Researcher: The target is an inositol-phosphate phosphatase from Euteleostomi, and the starting binder is an antibody Fv.

Target sequence: MDMVQLEEEGIGYRDLSKALVLTEIGPKRDPATLKLFLSNMERLLHAKAHGVRVIGSSTLALCHLASGAADAYYQFGLHCWDLAAATVIIREAGGIVMDTSGGPLDLMSCRVVAAGTREMATLIARALQTINYGRDDEK

Starting antibody, heavy chain and then light chain: VH: EVKLVESGGDLVKPGGSLKLSCAASGFTVEDIAMSWVRQTPDKRLEWVATILSGDGKTYYPDSVKGRFTISRDNAKNTLYLQIDSLKSEDTAIYFCARAELNYAFGYWGQGTSVTVSS VL: DIVMTQSPATLSVTPGDRVSLSCRASQTINNFLHWYQQKSHESPRLLIKFASKLESGIPSRFSGSGSGSDFTLSINSVEPEDVGVYYCQNTITRPLTFGGGTKLEIK

Co-folded model of the target and the binder:
Amino acid sequence: MDMVQLEEEGIGYRDLSKALVLTEIGPKRDPATLKLFLSNMERLLHAKAHGVRVIGSSTLALCHLASGAADAYYQFGLHCWDLAAATVIIREAGGIVMDTSGGPLDLMSCRVVAAGTREMATLIARALQTINYGRDDEK
Amino acid sequence: EVKLVESGGDLVKPGGSLKLSCAASGFTVEDIAMSWVRQTPDKRLEWVATILSGDGKTYYPDSVKGRFTISRDNAKNTLYLQIDSLKSEDTAIYFCARAELNYAFGYWGQGTSVTVSS
Amino acid sequence: DIVMTQSPATLSVTPGDRVSLSCRASQTINNFLHWYQQKSHESPRLLIKFASKLESGIPSRFSGSGSGSDFTLSINSVEPEDVGVYYCQNTITRPLTFGGGTKLEIK
């Protein structure tokens, strides 16, 4: 499946305009999950991201976003307490957080997109394929 | 295309009130931090209010706190600034601004003029 | 409150000159500093984010440098269209504060 959803092709589509995107490898390391992680990096590069960077710490990645060293952040497999912390950091800095589907943030969903604008966050979300980590409130 | 259009500025007496509006198009006001910044006659810029995305937490400088209230109507995609107990030092052009990350204001309206005069 | 002090208040230059505008914060603000240009009868226009990141659509003759408490906006070859007032903005903490501005004029 192309990263671009069927409804998004042509109308409203924009590329990432050389954005630097940060992410972290989640806790699941099975071959199928790693393929999805790598596929998401390829999807973003195909959408003209400048790069996709893994720093090794979600806290440091969020600090880089908040300080302007990067343009967007996404992660799958982030627990609700880390999601809550990320939400405070980014919203207080004037940014936006949303679900990786492009919908409203769900603290229990273990997934997030953050960026300085809704347009950037939406473009990231459109490029991503979901990696299912379940929900924090269903365990 | 992002556009911001302010209205509601007027000539008012000290102690009076006004409600300023900022009609937004090209984005949803709920999704990003929105601010009001005023420019006084001496050309100084002063931040006067912010409302955050999502839960709508608000911030004000001490100079206007308690007199100014920022709000939004998400159905109308409109930002408001209620300005009460107006003083002569509140005379300014009031701009609606959309924050990029870290309150870099990438989009501004054309401003609406408030004059407080006895 | 963090006071932002800009100098000079007015700068008169010839087209083609290299110019530098100074902005100083009363305490360290790291790189949480943005620059704006305001032309006569217009709204401010964002030029530089985070001290040095050029905003999309801004000519490459503009650049920003500095960190901590001392910041510089540079124009490496001034053009007549650059006439206006330039403001720096602190965003490390609230209240968000602006400098008093530097007016750039052509001789």

Modeller: Every structure and every change in binding discussed here comes from computation; none of it has been measured.

Researcher: Counting each chain from its own first residue, take D31 in CDR-H1. Would the heavy-chain D31->N variant bind the target less well than the starting design?

Modeller: Yes, less well, by prediction. In the starting design, heavy-chain D31 forms a salt bridge with the target's R118 and also rests against the target's I96. Asparagine is close to aspartate in size but carries no charge, so the likely cost is the loss of that charge pairing. The variant's own contacts can't be read, because the model doesn't place it reliably. D31 stays.

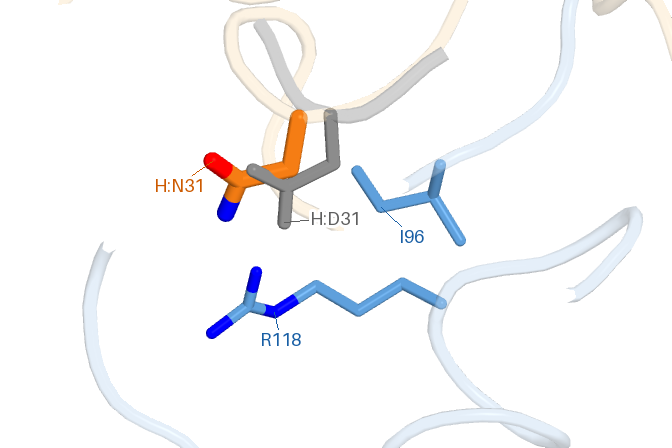
Heavy-chain D31->N, with the old side chain in gray, the new one in orange, and the target's I96 and R118 in blue. Throughout, dashed lines are the polar contacts of just the one model drawn; the text follows the consensus of the predictions, so the two can differ.

Researcher: Now the light chain, at R94 in CDR-L3. With respect to the target, does the R94->Y variant bind more tightly than the current lead?

Modeller: No; the predicted binding is weaker. Light-chain R94 makes a salt bridge with the target's E92. Tyrosine offers an aromatic ring but no positive charge, which probably leaves that acidic residue without its partner. The variant's position is too uncertain to show what tyrosine does instead. The current lead is still the starting design.

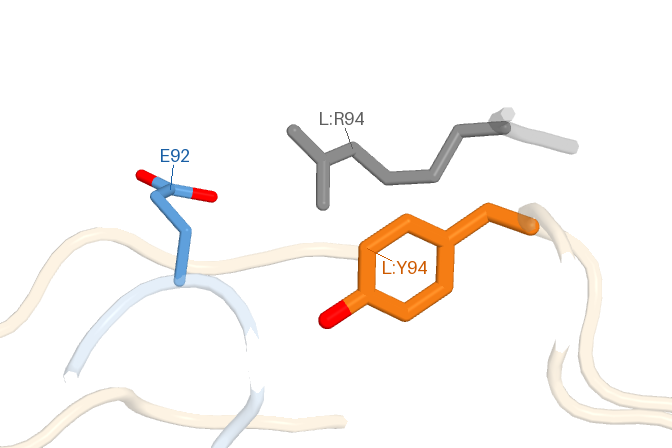
Light-chain R94->Y beside the target's E92.

Researcher: Heavy-chain L52, in CDR-H2, lies against the same glutamate. Might the L52->R variant be expected to bind the target more poorly?

Modeller: Yes, poorer binding is expected. L52 packs against the target's E92 in the current lead. An arginine there could in principle attract the glutamate, yet the prediction shows no benefit. One plausible reading is that this spot has more use for leucine's compact, apolar side chain than for a long, charged one. The model gives no dependable arrangement for the arginine, so that remains a guess. L52 is kept.

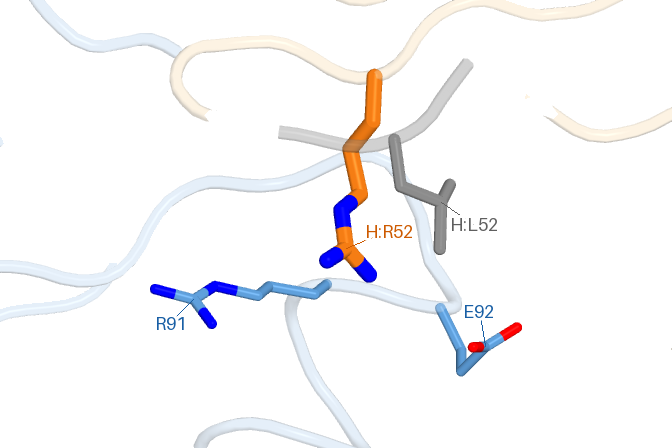
Heavy-chain L52->R, with the target's R91 and E92.

Researcher: Back to light-chain R94. Should R94->G be avoided?

Modeller: Yes, predicted binding drops. Glycine removes the whole side chain, and with it the means to form the salt bridge to the target's E92. Tyrosine, which is bulky but uncharged, also does worse here, so the shared problem may be the missing positive charge rather than the missing bulk. Again the variant's contacts can't be read with confidence. R94 remains in the lead.

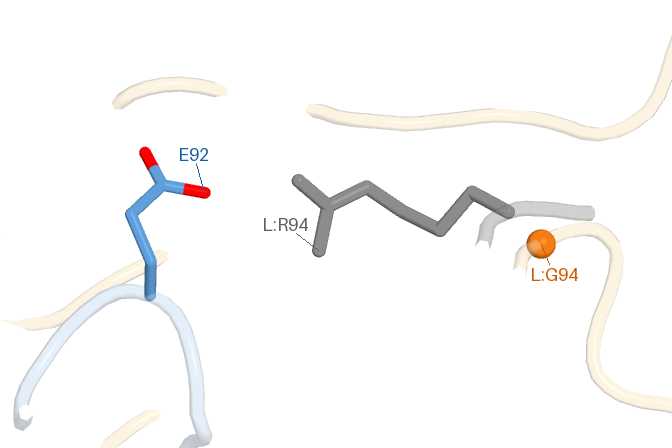
Light-chain R94->G beside the target's E92.

Researcher: Heavy-chain A33, in CDR-H1, is a small residue next to the target's G94. Is binding lost with A33->Y?

Modeller: Yes, binding is predicted to decline, and by a large margin. Heavy-chain A33 packs against the target's G94, a small residue meeting a small residue. Tyrosine is far bulkier, and the likeliest explanation is that there is no room for it. The model finds no trustworthy placement for this variant, so the clash is inferred rather than seen. Alanine stays.

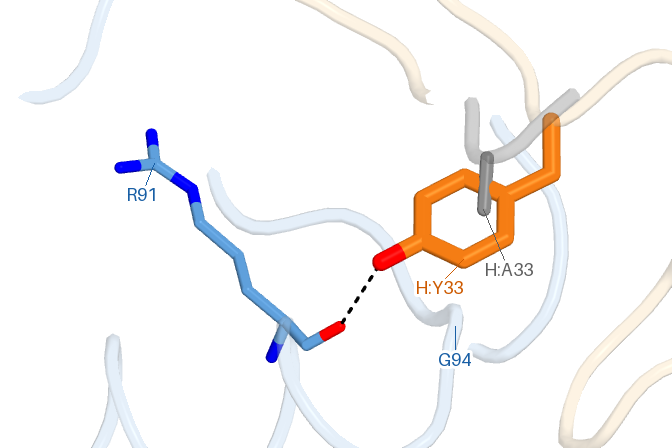
Heavy-chain A33->Y, with the target's R91 and G94.

Researcher: Can you tell me, please, whether binding to the target gets worse or better with the light-chain R94->K variant?

Modeller: Most likely neither; the prediction is about level with the current lead. Lysine keeps the positive charge that tyrosine and glycine lack, which probably explains why it is tolerated where they are not. Its contact with the target's E92 is only marginal, though, whereas arginine forms a salt bridge. Charge at this position seems to matter more than a close fit. With no gain predicted, arginine is retained.

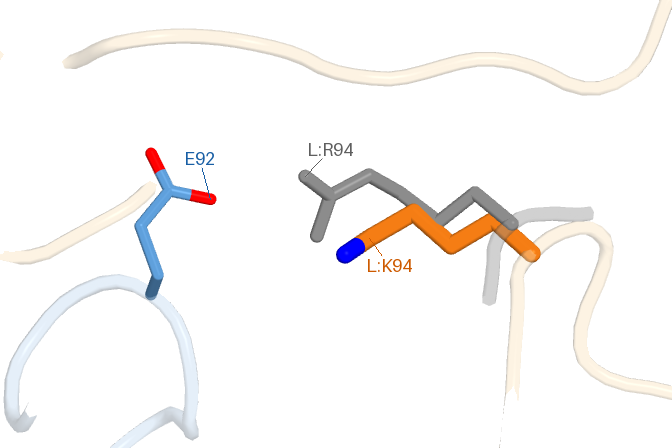
Light-chain R94->K beside the target's E92.

Researcher: Heavy-chain Y59, in CDR-H2, also meets E92. Would the Y59->Q variant bind the target less well than the current lead?

Modeller: Yes, less well, according to the prediction. Heavy-chain Y59 does two things in the lead: it hydrogen-bonds to the target's E92 and packs against it. Glutamine is polar and can still hydrogen-bond, but it has no aromatic ring. The ring's packing surface is therefore the likelier loss, although the model can't settle where the glutamine goes. Y59 is kept.

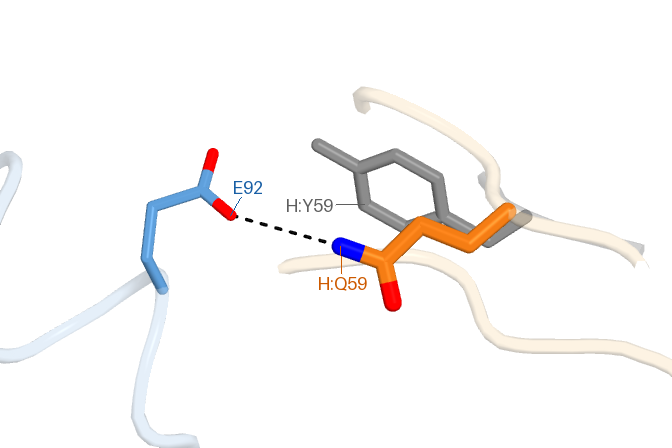
Heavy-chain Y59->Q beside the target's E92.

Researcher: Next to D31 in CDR-H1 is heavy-chain I32. With respect to the target, does the I32->V variant bind more tightly than the current lead?

Modeller: Yes, it is predicted to bind more tightly. Heavy-chain I32 makes only glancing contact with the target's G94, G116 and T117. V32 instead packs against the target's I96. The change removes a single carbon and keeps the side chain apolar, so a better fit against another apolar residue is a reasonable explanation. This variant becomes the current lead, and V32 is carried forward.

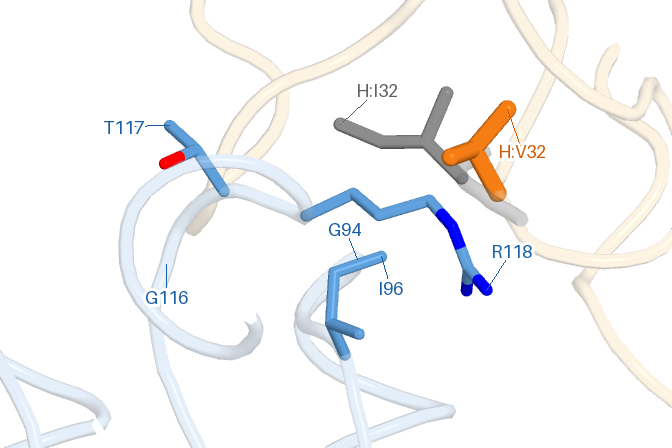
Heavy-chain I32->V, with the target's G94, I96, G116, T117 and R118.

Researcher: With V32 in place, consider heavy-chain G54 in CDR-H2. Might the G54->Y variant be expected to bind the target more poorly?

Modeller: No; it should bind better, by prediction. Glycine has no side chain to offer and hardly meets the target's R91. Y54 packs against that arginine, and an aromatic ring is a suitable surface for a long, positively charged side chain to lie against. There is a price: heavy-chain K57 no longer shows its salt bridge with the target's E92. The new packing presumably outweighs that loss. Y54 joins V32 in the current lead.

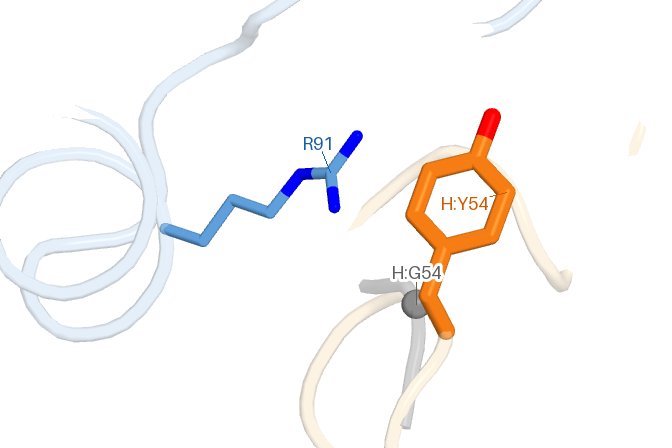
Heavy-chain G54->Y beside the target's R91.

Researcher: Heavy-chain L101 is in CDR-H3. Should L101->A be avoided?

Modeller: Yes, predicted binding drops, and the fall is large. In the current lead, heavy-chain L101 packs against the target's L65, A66, A93, G95 and G116, and its backbone hydrogen-bonds with the backbone of the target's G94 and G116. Alanine also has a backbone, so the main loss is probably the apolar bulk that fills this patch. The variant isn't placed reliably enough to say whether the backbone bonds survive. Leucine stays.

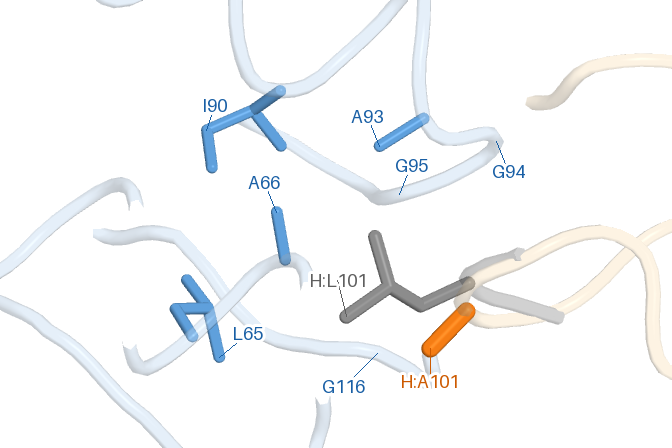
Heavy-chain L101->A, with the target's L65, A66, I90, A93, G94, G95 and G116.

Researcher: Heavy-chain A99 sits near the start of the same loop. Is binding lost with A99->V?

Modeller: No, it's gained, according to the prediction, but the contacts don't explain why. V99 grazes the target's G94 just as A99 does. Elsewhere the model even shows losses: heavy-chain L101 no longer packs against the target's A66, nor heavy-chain Y103 against G94. An effect on the shape of the loop is possible, but nothing here demonstrates it. V99 is carried forward with V32 and Y54.

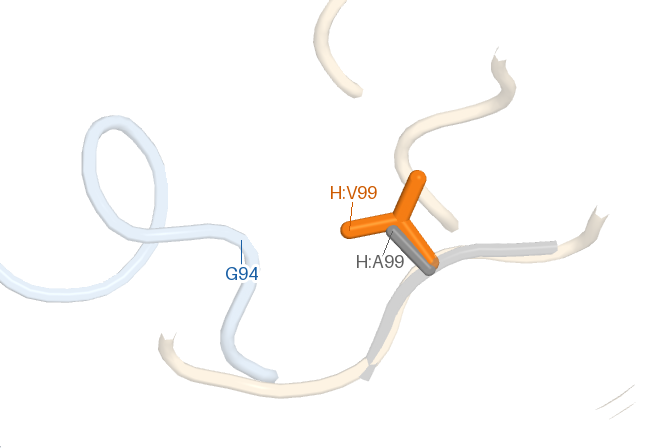
Heavy-chain A99->V beside the target's G94.

Researcher: Can you tell me, please, whether binding to the target gets worse or better with F50->L in CDR-L2 of the light chain?

Modeller: Worse, most likely. Light-chain F50 packs against the target's S67 and G68, while L50 keeps only the contact with G68. Leucine is apolar too, but it lacks the broad, flat ring, which may be why it covers less. The side chain of light-chain N31 also loses its hydrogen bond to the backbone of S67. Heavy-chain N102 gains one to the backbone of A66, evidently not enough to compensate. F50 is retained.

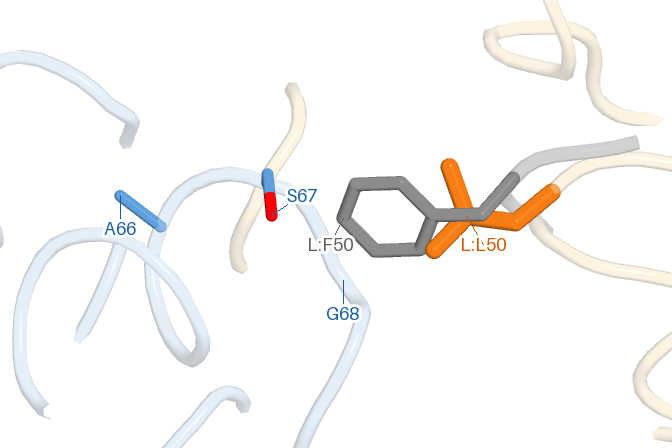
Light-chain F50->L, with the target's A66, S67 and G68.

Researcher: Return to heavy-chain D31, where asparagine does worse. Would the D31->E variant bind the target less well than the current lead?

Modeller: No, about as well, by prediction. Glutamate keeps the negative charge and the salt bridge with the target's R118, though it no longer packs against that arginine as aspartate does. Together with the asparagine result, this suggests that the charge is what counts, and that one extra carbon of length is tolerated. Since nothing is gained, D31 remains.

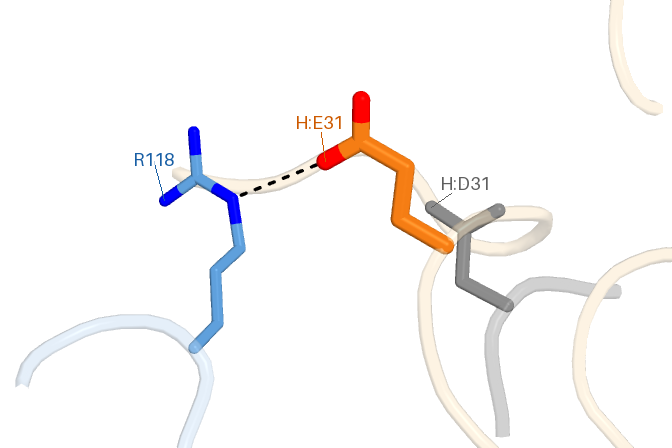
Heavy-chain D31->E beside the target's R118.

Researcher: Heavy-chain Y54 faces an arginine, so an acid might look natural there. With respect to the target, does the Y54->E variant bind more tightly than the current lead?

Modeller: No; predicted binding is weaker. E54 still packs against the target's R91, but no salt bridge appears, and heavy-chain Y59 loses its packing against E92. Opposite charge alone evidently doesn't replace the tyrosine, and the aromatic surface is probably what is missed. Y54 stays.

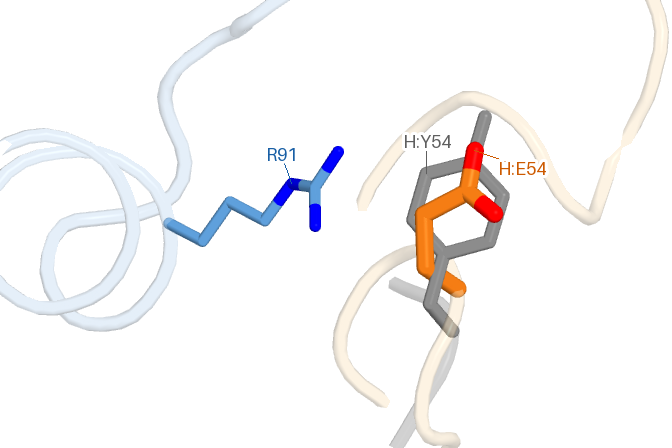
Heavy-chain Y54->E beside the target's R91.

Researcher: Which design is best overall, then?

Modeller: The one carrying heavy-chain I32->V, G54->Y and A99->V together. It is predicted to bind far better than the starting design, and its modelled interface is confident.

Final antibody, heavy chain and then light chain: VH: EVKLVESGGDLVKPGGSLKLSCAASGFTVEDVAMSWVRQTPDKRLEWVATILSYDGKTYYPDSVKGRFTISRDNAKNTLYLQIDSLKSEDTAIYFCARVELNYAFGYWGQGTSVTVSS VL: DIVMTQSPATLSVTPGDRVSLSCRASQTINNFLHWYQQKSHESPRLLIKFASKLESGIPSRFSGSGSGSDFTLSINSVEPEDVGVYYCQNTITRPLTFGGGTKLEIK

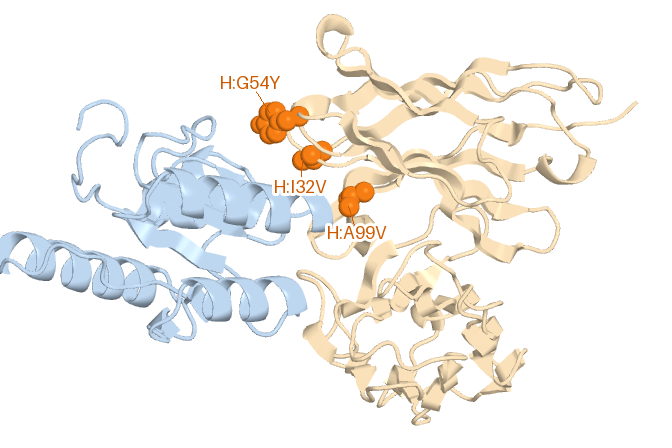
The whole final complex, with the target in pale blue, the binder in pale orange, and the side chains that differ from the start as orange spheres.

Researcher: What does this target want from a binder?

Modeller: The predictions favor apolar bulk at the center and matched charges around it. Heavy-chain L101 should stay large and apolar, since cutting it to alanine is among the costliest changes. Heavy-chain A33 should stay small, because tyrosine there is just as damaging in kind. At heavy-chain 32, valine is preferred to isoleucine.

Charge matters at two positions. Heavy-chain 31 needs an acid facing the target's R118, and either aspartate or glutamate serves. Light-chain 94 needs a base near E92, and either arginine or lysine serves, while tyrosine and glycine do not.

Aromatic rings are favored at heavy-chain 54 against R91, at heavy-chain 59 against E92, and at light-chain 50 against S67 and G68. The polar, acidic or smaller apolar replacements tried at these places all do worse. Heavy-chain L52 is better left apolar than made into arginine, even with an acid beside it. Valine at heavy-chain 99 is also favored, but for no reason the contacts reveal, so it is a result to keep rather than a rule to generalize.